# Minibinder interface with bis(5'-nucleosyl)-tetraphosphatase

The target was bis(5'-nucleosyl)-tetraphosphatase (symmetrical) from Bacillota.

Target sequence: MVDIEQMQIKLKTQIGEKLFFHCNNTMNTAKELALFYGVDTEQASIAGLLHDCGKLKNIGSLEHAALGSKLANTEYNIEDKEILDAILYHTTGRKNMTMLEKIIYISDKIEPNRHYYGVAELRKLVYNDIDYAIIKSLENTFSYLKSKDIEIDKQSIDTLEYLKCNK

Starting binder sequence: SEPTEEEKKMIDEYYRFNTSEFIKIARALRSSKVSKEQKEILAKALDDFVKIAAEHEKRGITVEDIKKLFEILKGIKELRERFEQ

The predicted pose of the binder on its target:
Amino acid sequence: MVDIEQMQIKLKTQIGEKLFFHCNNTMNTAKELALFYGVDTEQASIAGLLHDCGKLKNIGSLEHAALGSKLANTEYNIEDKEILDAILYHTTGRKNMTMLEKIIYISDKIEPNRHYYGVAELRKLVYNDIDYAIIKSLENTFSYLKSKDIEIDKQSIDTLEYLKCNK
Amino acid sequence: SEPTEEEKKMIDEYYRFNTSEFIKIARALRSSKVSKEQKEILAKALDDFVKIAAEHEKRGITVEDIKKLFEILKGIKELRERFEQ
């Protein structure tokens, strides 16, 4: 049995209250989705809680996922590769994601403190077709990044193409 | 412009309620207890709710918008419960 409460205390100390609030909301959202989809709720809770533990000052958004997976292992003693992979790929996804990976990806986008245009639709879609929710989320993200002249990560493109080919 | 502590609590309650209710609606739409006509009514109510929420999101959702959305979703909950009896 993993002591989630101790993880919460440690995480809050390391990343501060604002980011911890987001992480804790993501944990609870992931737990609810795991219950709905029949995925291990402890795995979902841990991966959701720790997904942004690598979000340190001066770390880019793509780099924090890799650092977060490493820190979950070295600082939080998480050895479960399924959890570590869900953290590692939470920003871009990857080809052929596990259900846990899909849950963490989308929970980060729809947790209760998210207020952007389109989030209510994603919250509806995720309980109907999680792959379609991820596709819509990726497409919205790509449109935003293109409007800001920000390069889109190739792995995110691969994730979208994979999901679309398997619909 | 910053929500009060009481408003923050209401906002948290709304989003937890929203998550719970969307799960229950998804289950009701698959349930054999709910007739085809009742499923159509419930699905339309949910779609209308999402459209209203999206319009508020487009212009920047406010605390007052969340209060209104909360009341609408409570009404959908009551409808779903009647259909599931």
């Amino acid at each position: 049995m993993v002591d989630i409460e101790q993880m919460q205390i440690k995480l809050k100390t390391q990343i501060g209250e604002k980011l911890f609030f987001h992480c804790n909301n993501t944990m609870n959202t992931a737990k609810e989705l795991a219950l709905f989809y029949g995925v291990d709720t402890e795995q979902a809770s841990i991966a959701g809680l720790l997904h942004d533990c690598g979000k340190l000052k001066n770390i880019g958004s793509l780099e924090h996922a890799a650092l977060g997976s490493k820190l979950a292992n070295t600082e939080y003693n998480i050895e479960d590769k399924e959890i570590l992979d869900a953290i590692l790929y939470h920003t871009t996804g990857r080809k052929n994601m596990t259900m846990l990976e899909k849950i963490i990806y989308i929970s980060d986008k729809i947790e209760p403190n998210r207020h952007y245009y389109g989030v209510a639709e994603l919250r509806k879609l995720v309980y109907n077709d999680i792959d379609y929710a991820i596709i819509k989320s990726l497409e919205n993200t790509f449109s935003y990044l293109k409007s800001k002249d920000i390069e889109i990560d190739k792995q995110s493109i691969d994730t979208l193409e994979y999901l679309k080919c398997n619909k | 412009s910053e929500p009060t502590e009481e408003e923050k609590k209401m906002i948290d309650e709304y989003y937890r309620f929203n998550t719970s209710e969307f799960i229950k609606i998804a289950r009701a739409l698959r349930s054999s207890k709910v007739s085809k006509e009742q499923k159509e009514i419930l699905a339309k109510a949910l779609d209308d709710f999402v459209k209203i929420a999206a319009e508020h999101e487009k212009r920047g959702i406010t605390v007052e918008d969340i209060k209104k959305l909360f009341e609408i979703l409570k009404g959908i909950k009551e409808l779903r419960e009647r259909f599931e009896q």

All structures and binding effects described here were computed, and none has been checked by experiment.

## The target stretch from Y116 to Y127

The first candidate carried F22I in binder helix 1, where the phenylalanine lay against target R123, K124 and Y127. It was predicted to bind worse than the starting design. The variant could not be placed reliably on the target. A shorter, branched side chain probably could not cover the surface that the ring had spanned.

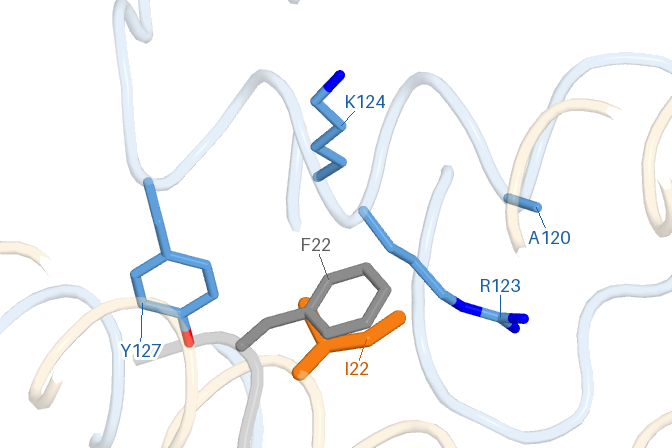
Binder mutation F22I, with the old side chain in gray, the new one in orange and target A120, R123, K124 and Y127 in blue. These views use one predicted model apiece and draw its polar contacts as dashes; a bond that most other predictions lack is treated as absent in the text.

In binder helix 2, D47P replaced an aspartate that formed a salt bridge with target K124. The mutation was predicted to weaken binding, and the modeled arrangement was uncertain. Proline both removes the charge and tends to disrupt a helix, so either effect could have been responsible.

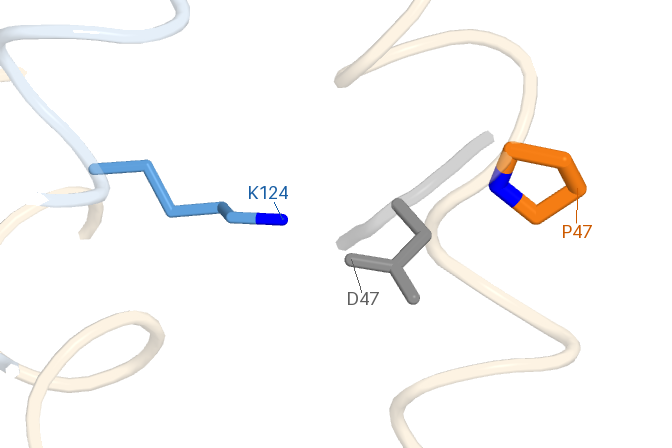
Binder mutation D47P beside target K124, with the variant overlaid on the earlier design's pose.

Farther along that helix, E57Q changed a glutamate that touched target Y116 and Y117 and hydrogen-bonded to the backbone of G118 and A120. This was computed to be unfavorable, with no dependable binding geometry. Glutamine has nearly the same shape but is neutral, which suggested that the loop's backbone NH groups preferred a charged acceptor.

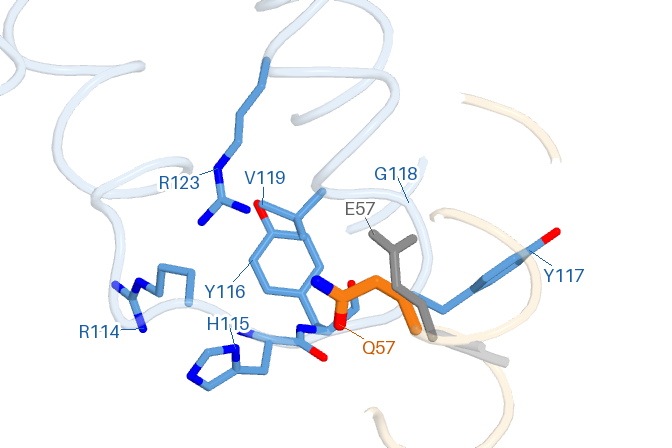
Binder mutation E57Q near target Y116, Y117, G118 and V119, superimposed on the earlier design's pose.

E57N put asparagine in place of the same loop-binding glutamate. It was predicted to diminish binding, leaving the starting sequence as the best design so far. Its contacts could not be assigned with confidence. Asparagine is both neutral and shorter, so the result again fitted a preference for the carboxylate.

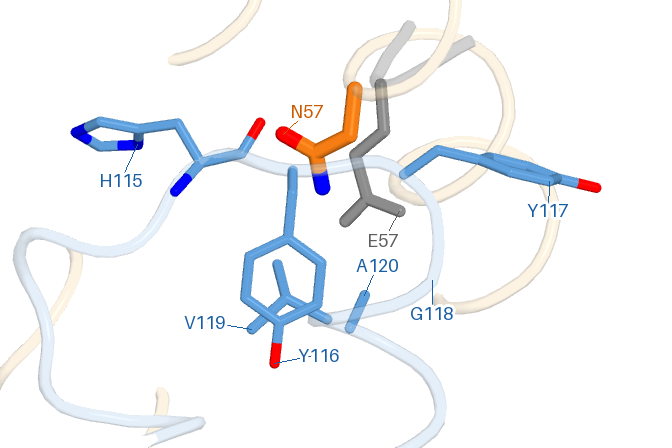
Binder mutation E57N near target Y116, Y117, G118 and A120, superimposed on the earlier design's pose.

The next candidate combined R16H with A54V. Binder R16 had no consistent target partner, while A54 only grazed target Y117. The pair was predicted to bind worse and was dropped. No trustworthy complex emerged, and the sparse original contacts did not explain the loss or point to either mutation.

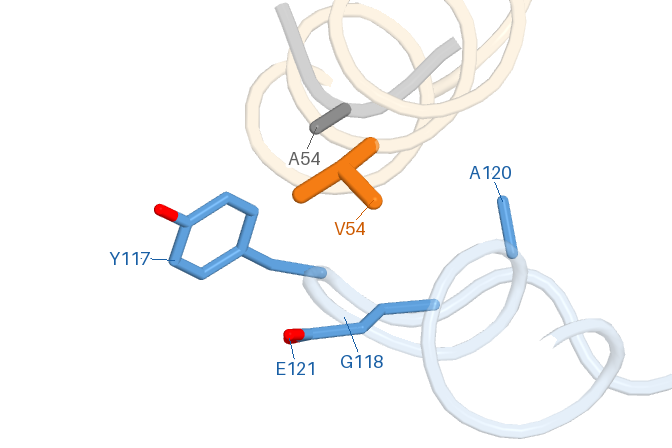
Binder mutation A54V near target Y117, G118, A120 and E121, overlaid on the earlier design's pose.

## The helical surface around target E32, F36 and K124

I23A shortened a helix 1 side chain that rested against target F36 and Y127. It was predicted to strengthen binding greatly, and this candidate became the best design so far. Binder A23 kept the Y127 contact and gave up F36, while binder A26 now reached Y127 too. The smaller residue may have let the helix settle more closely against this aromatic surface.

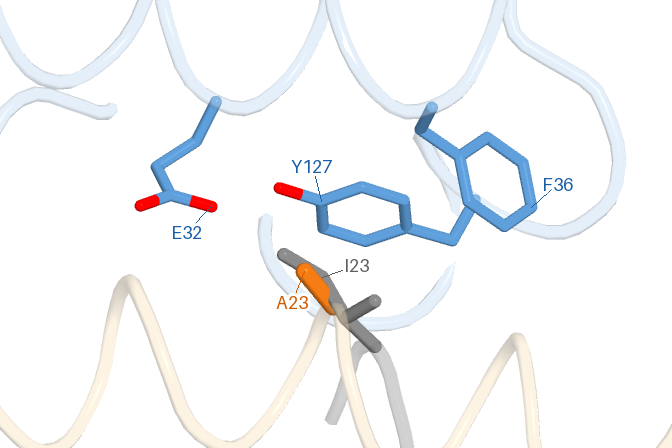
Binder mutation I23A with target E32, F36 and Y127.

On that background, A23G removed the methyl group touching target Y127, and L46V shortened a helix 2 residue lying against target K124. Together they were computed to be strongly unfavorable, and neither was kept. Binder G23 scarcely reached Y127, whereas V46 still met K124. Lost packing and glycine's weak helix preference were plausible causes, although the valine could also have contributed.

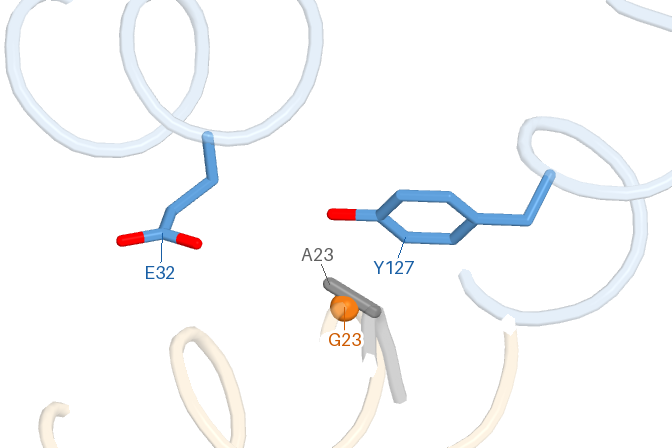
Binder mutation A23G with target E32 and Y127.

Another candidate paired T19V, at a threonine contacting target E32, with L46F, at the leucine beside target K124. It was predicted to bind far better, and both mutations joined A23 in the best design so far. Binder V19 now leaned on target P112 and F46 stayed against K124, while binder Y15 lost its hydrogen bond to target H115. Valine plausibly suited the nonpolar proline ring, and phenylalanine may have offered a broader face to the lysine's carbon chain. Neither mutation was tested alone, so the credit could not be divided.

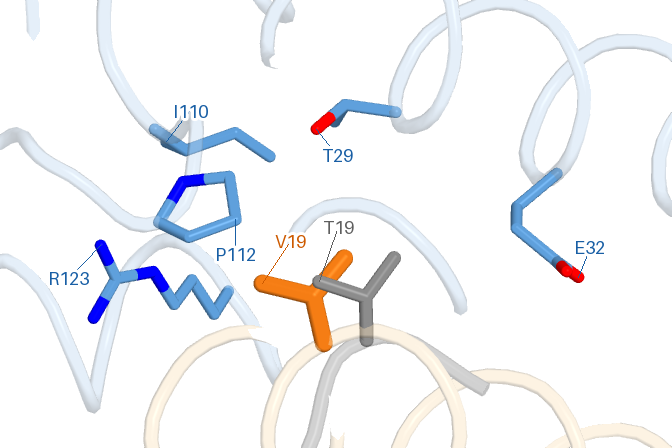
Binder mutation T19V among target T29, E32, I110, P112 and R123.

## The target loop from P112 to Y117

Y15L and K58I were made together, replacing a tyrosine that lay against target P112 and H115 and a lysine that touched target Y117. They were predicted to weaken binding sharply and were discarded. Binder L15 kept P112 but exchanged H115 for target F21 and N113, and I58 had no lasting contact. Elsewhere, binder V19 picked up target E32, and binder E57 picked up target Y116 and G118. These additions apparently did not make up for what the tyrosine and lysine had provided along the loop.

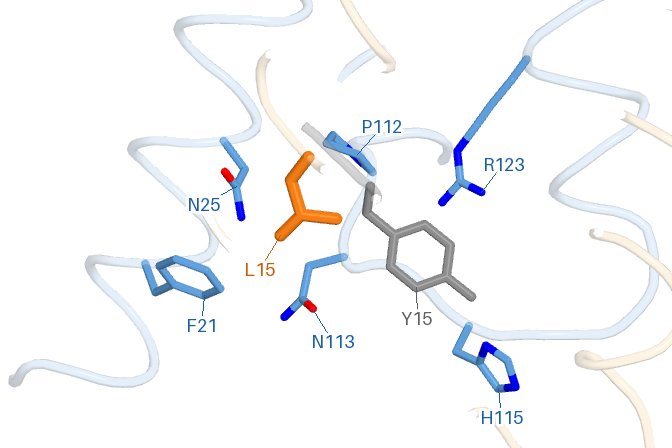
Binder mutation Y15L with target F21, P112, N113 and H115.

Y15F removed only the hydroxyl from the ring beside target P112 and H115. This candidate was predicted to bind worse, so tyrosine stayed. Phenylalanine touched the same residues, and the hydrogen bond to H115 had already disappeared from the best design so far. The contacts therefore left the difference unexplained.

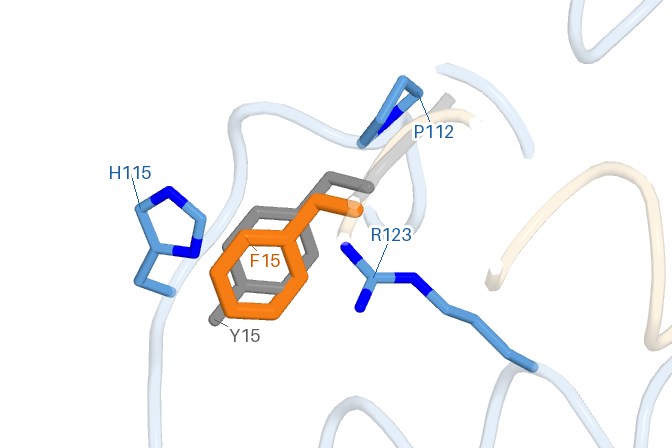
Binder mutation Y15F with target P112, H115 and R123.

## The patches around target E121 and F36

V50Q introduced a polar side chain where the helix 2 valine nestled against target A120, E121 and K124. The mutation was computed to be highly unfavorable and was not retained. The binder had no well-defined placement. Glutamine may have been too long for this site, or costly to bury without hydrogen-bond partners.

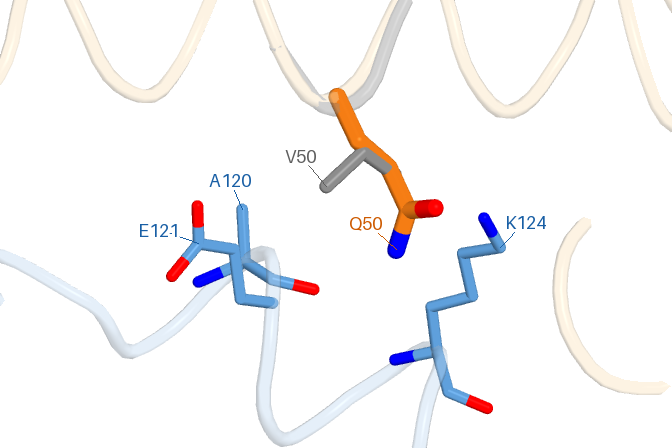
Binder mutation V50Q near target A120, E121 and K124, overlaid on the earlier design's pose.

R16E reversed the charge of a residue that lightly brushed target F21, N25 and P112, while the accompanying A26I enlarged an alanine against target F36 and Y127. The combination was predicted to diminish binding greatly and was set aside. Its modeled contacts were too uncertain to interpret. Crowding at the aromatic patch would have fitted the earlier preference for alanine at binder position 23, but the charge reversal could not be excluded.

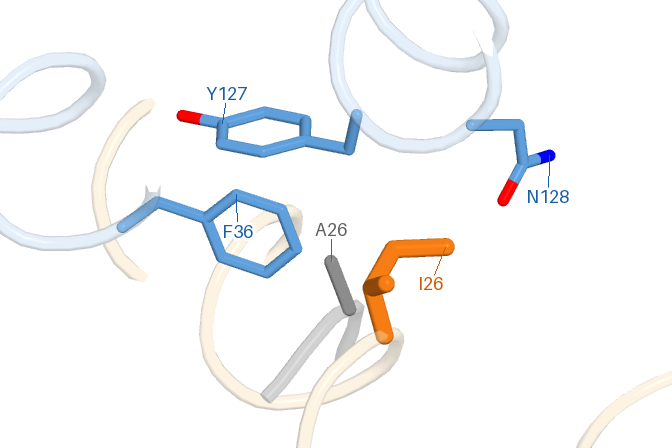
Binder mutation A26I with target F36, Y127 and N128.

R30I and V50M changed, respectively, an arginine resting on target F36 and the valine against target A120, E121 and K124. This candidate was predicted to bind much worse than the best design so far, and no reliable bound arrangement was found. Methionine is nonpolar but long, so poor fit at position 50 was possible, though losing the arginine might have mattered as much.

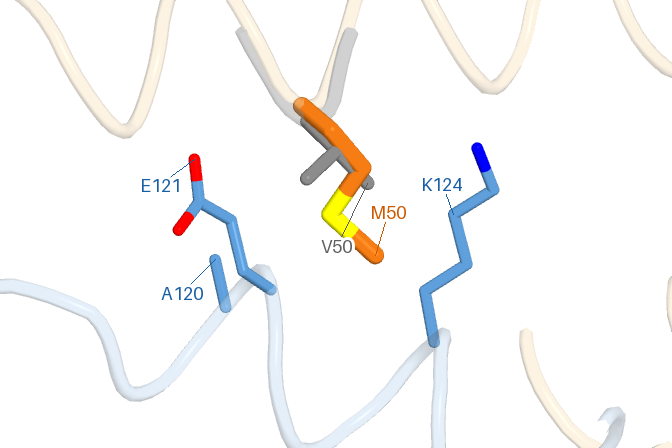
Binder mutation V50M near target A120, E121 and K124, superimposed on the earlier design's pose.

V50K placed a lysine at that same valine site, facing target A120, E121 and K124. It was predicted to weaken binding substantially, so valine remained. Although a salt bridge to E121 was conceivable, the variant had no convincing docking geometry. Repulsion from K124 may have played a part, but the feature shared by every replacement at this position was a side chain longer than valine.

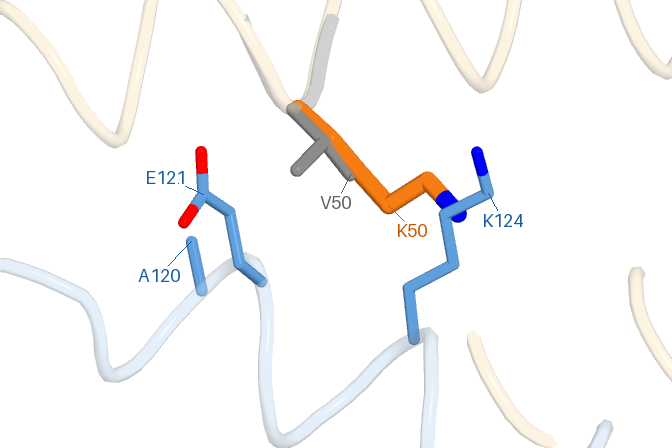
Binder mutation V50K near target A120, E121 and K124, overlaid on the earlier design's pose.

## The region beside target R123

N18Q lengthened a helix 1 amide that made only glancing contact with target R123. It was predicted to boost binding and was carried into the best design so far. Binder Q18 formed a hydrogen bond to R123, and binder R16 settled against target P112. The extra methylene probably brought the amide oxygen within reach of the arginine.

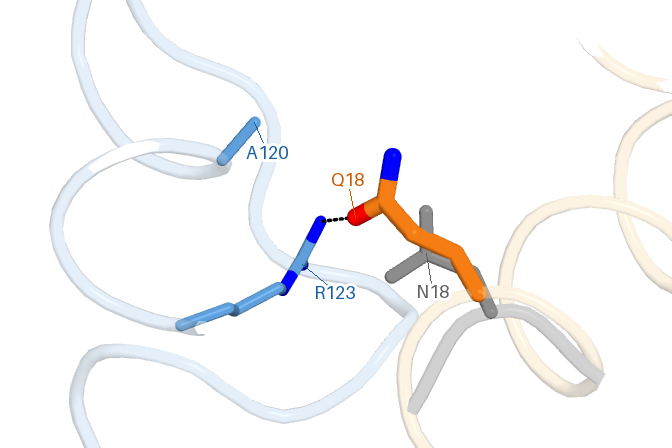
Binder mutation N18Q with target A120 and R123.

Q18I exchanged that glutamine, hydrogen-bonded to target R123, for a nonpolar residue. The change was computed to be unfavorable, and glutamine was kept. Binder I18 only skimmed R123, binder R16 lost its packing with target P112, and binder V19 lost its packing with R123. Binder R30 gained a hydrogen bond to the backbone of target Y127, and binder V50 gained contact with target A120, but these apparently did not compensate. Position 18 seemed to need both reach and a hydrogen-bond acceptor.

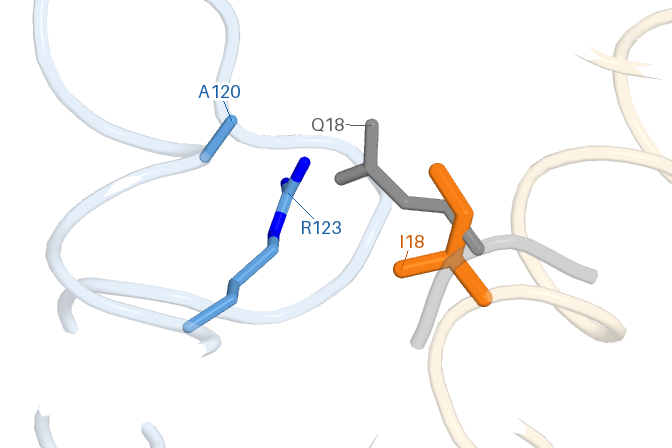
Binder mutation Q18I with target A120 and R123.

## The interface as a whole

The best design overall carried N18Q, T19V, I23A and L46F. It was predicted to bind far better than the starting design, and its interface was modeled with confidence.

Final binder sequence: SEPTEEEKKMIDEYYRFQVSEFAKIARALRSSKVSKEQKEILAKAFDDFVKIAAEHEKRGITVEDIKKLFEILKGIKELRERFEQ

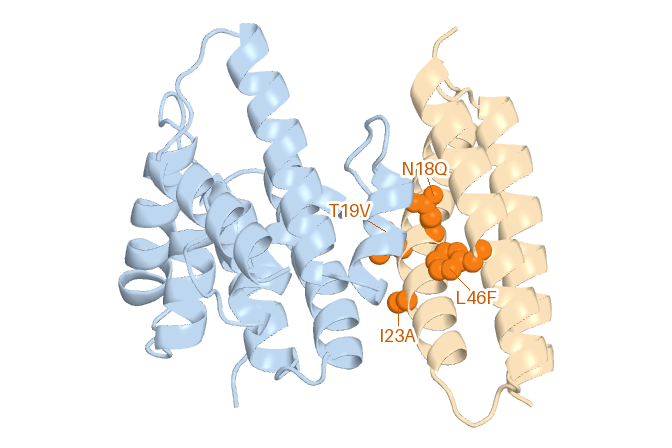
The final complex, with the target in pale blue, the binder in pale orange and the side chains that differ from the start as orange spheres.

On binder helix 1, the predictions favored tyrosine at position 15 against target P112 and H115, glutamine at 18 to hydrogen-bond with target R123, and phenylalanine at 22 across R123 and K124. Facing target Y127, alanine at 23 was clearly preferred to isoleucine. Binder A26 and R30 against target F36, and R16 against target P112, were also retained, though they had been varied only in paired mutations. Binder R27 formed a salt bridge with target E32 in the final model but was never varied.

On helix 2, the predictions favored aspartate at 47 opposite target K124, a compact valine at 50 against target E121 and K124, and glutamate at 57 for the target backbone from G118 to A120. Phenylalanine at 46, also against K124, was favored jointly with valine at 19 on helix 1. They argued against proline at 47, long side chains at 50, neutral amides at 57, phenylalanine at 15 and isoleucine at 18, 22 or 23. Less certainly, because each came with another mutation, they also argued against leucine at 15, glycine at 23 and added bulk at 26.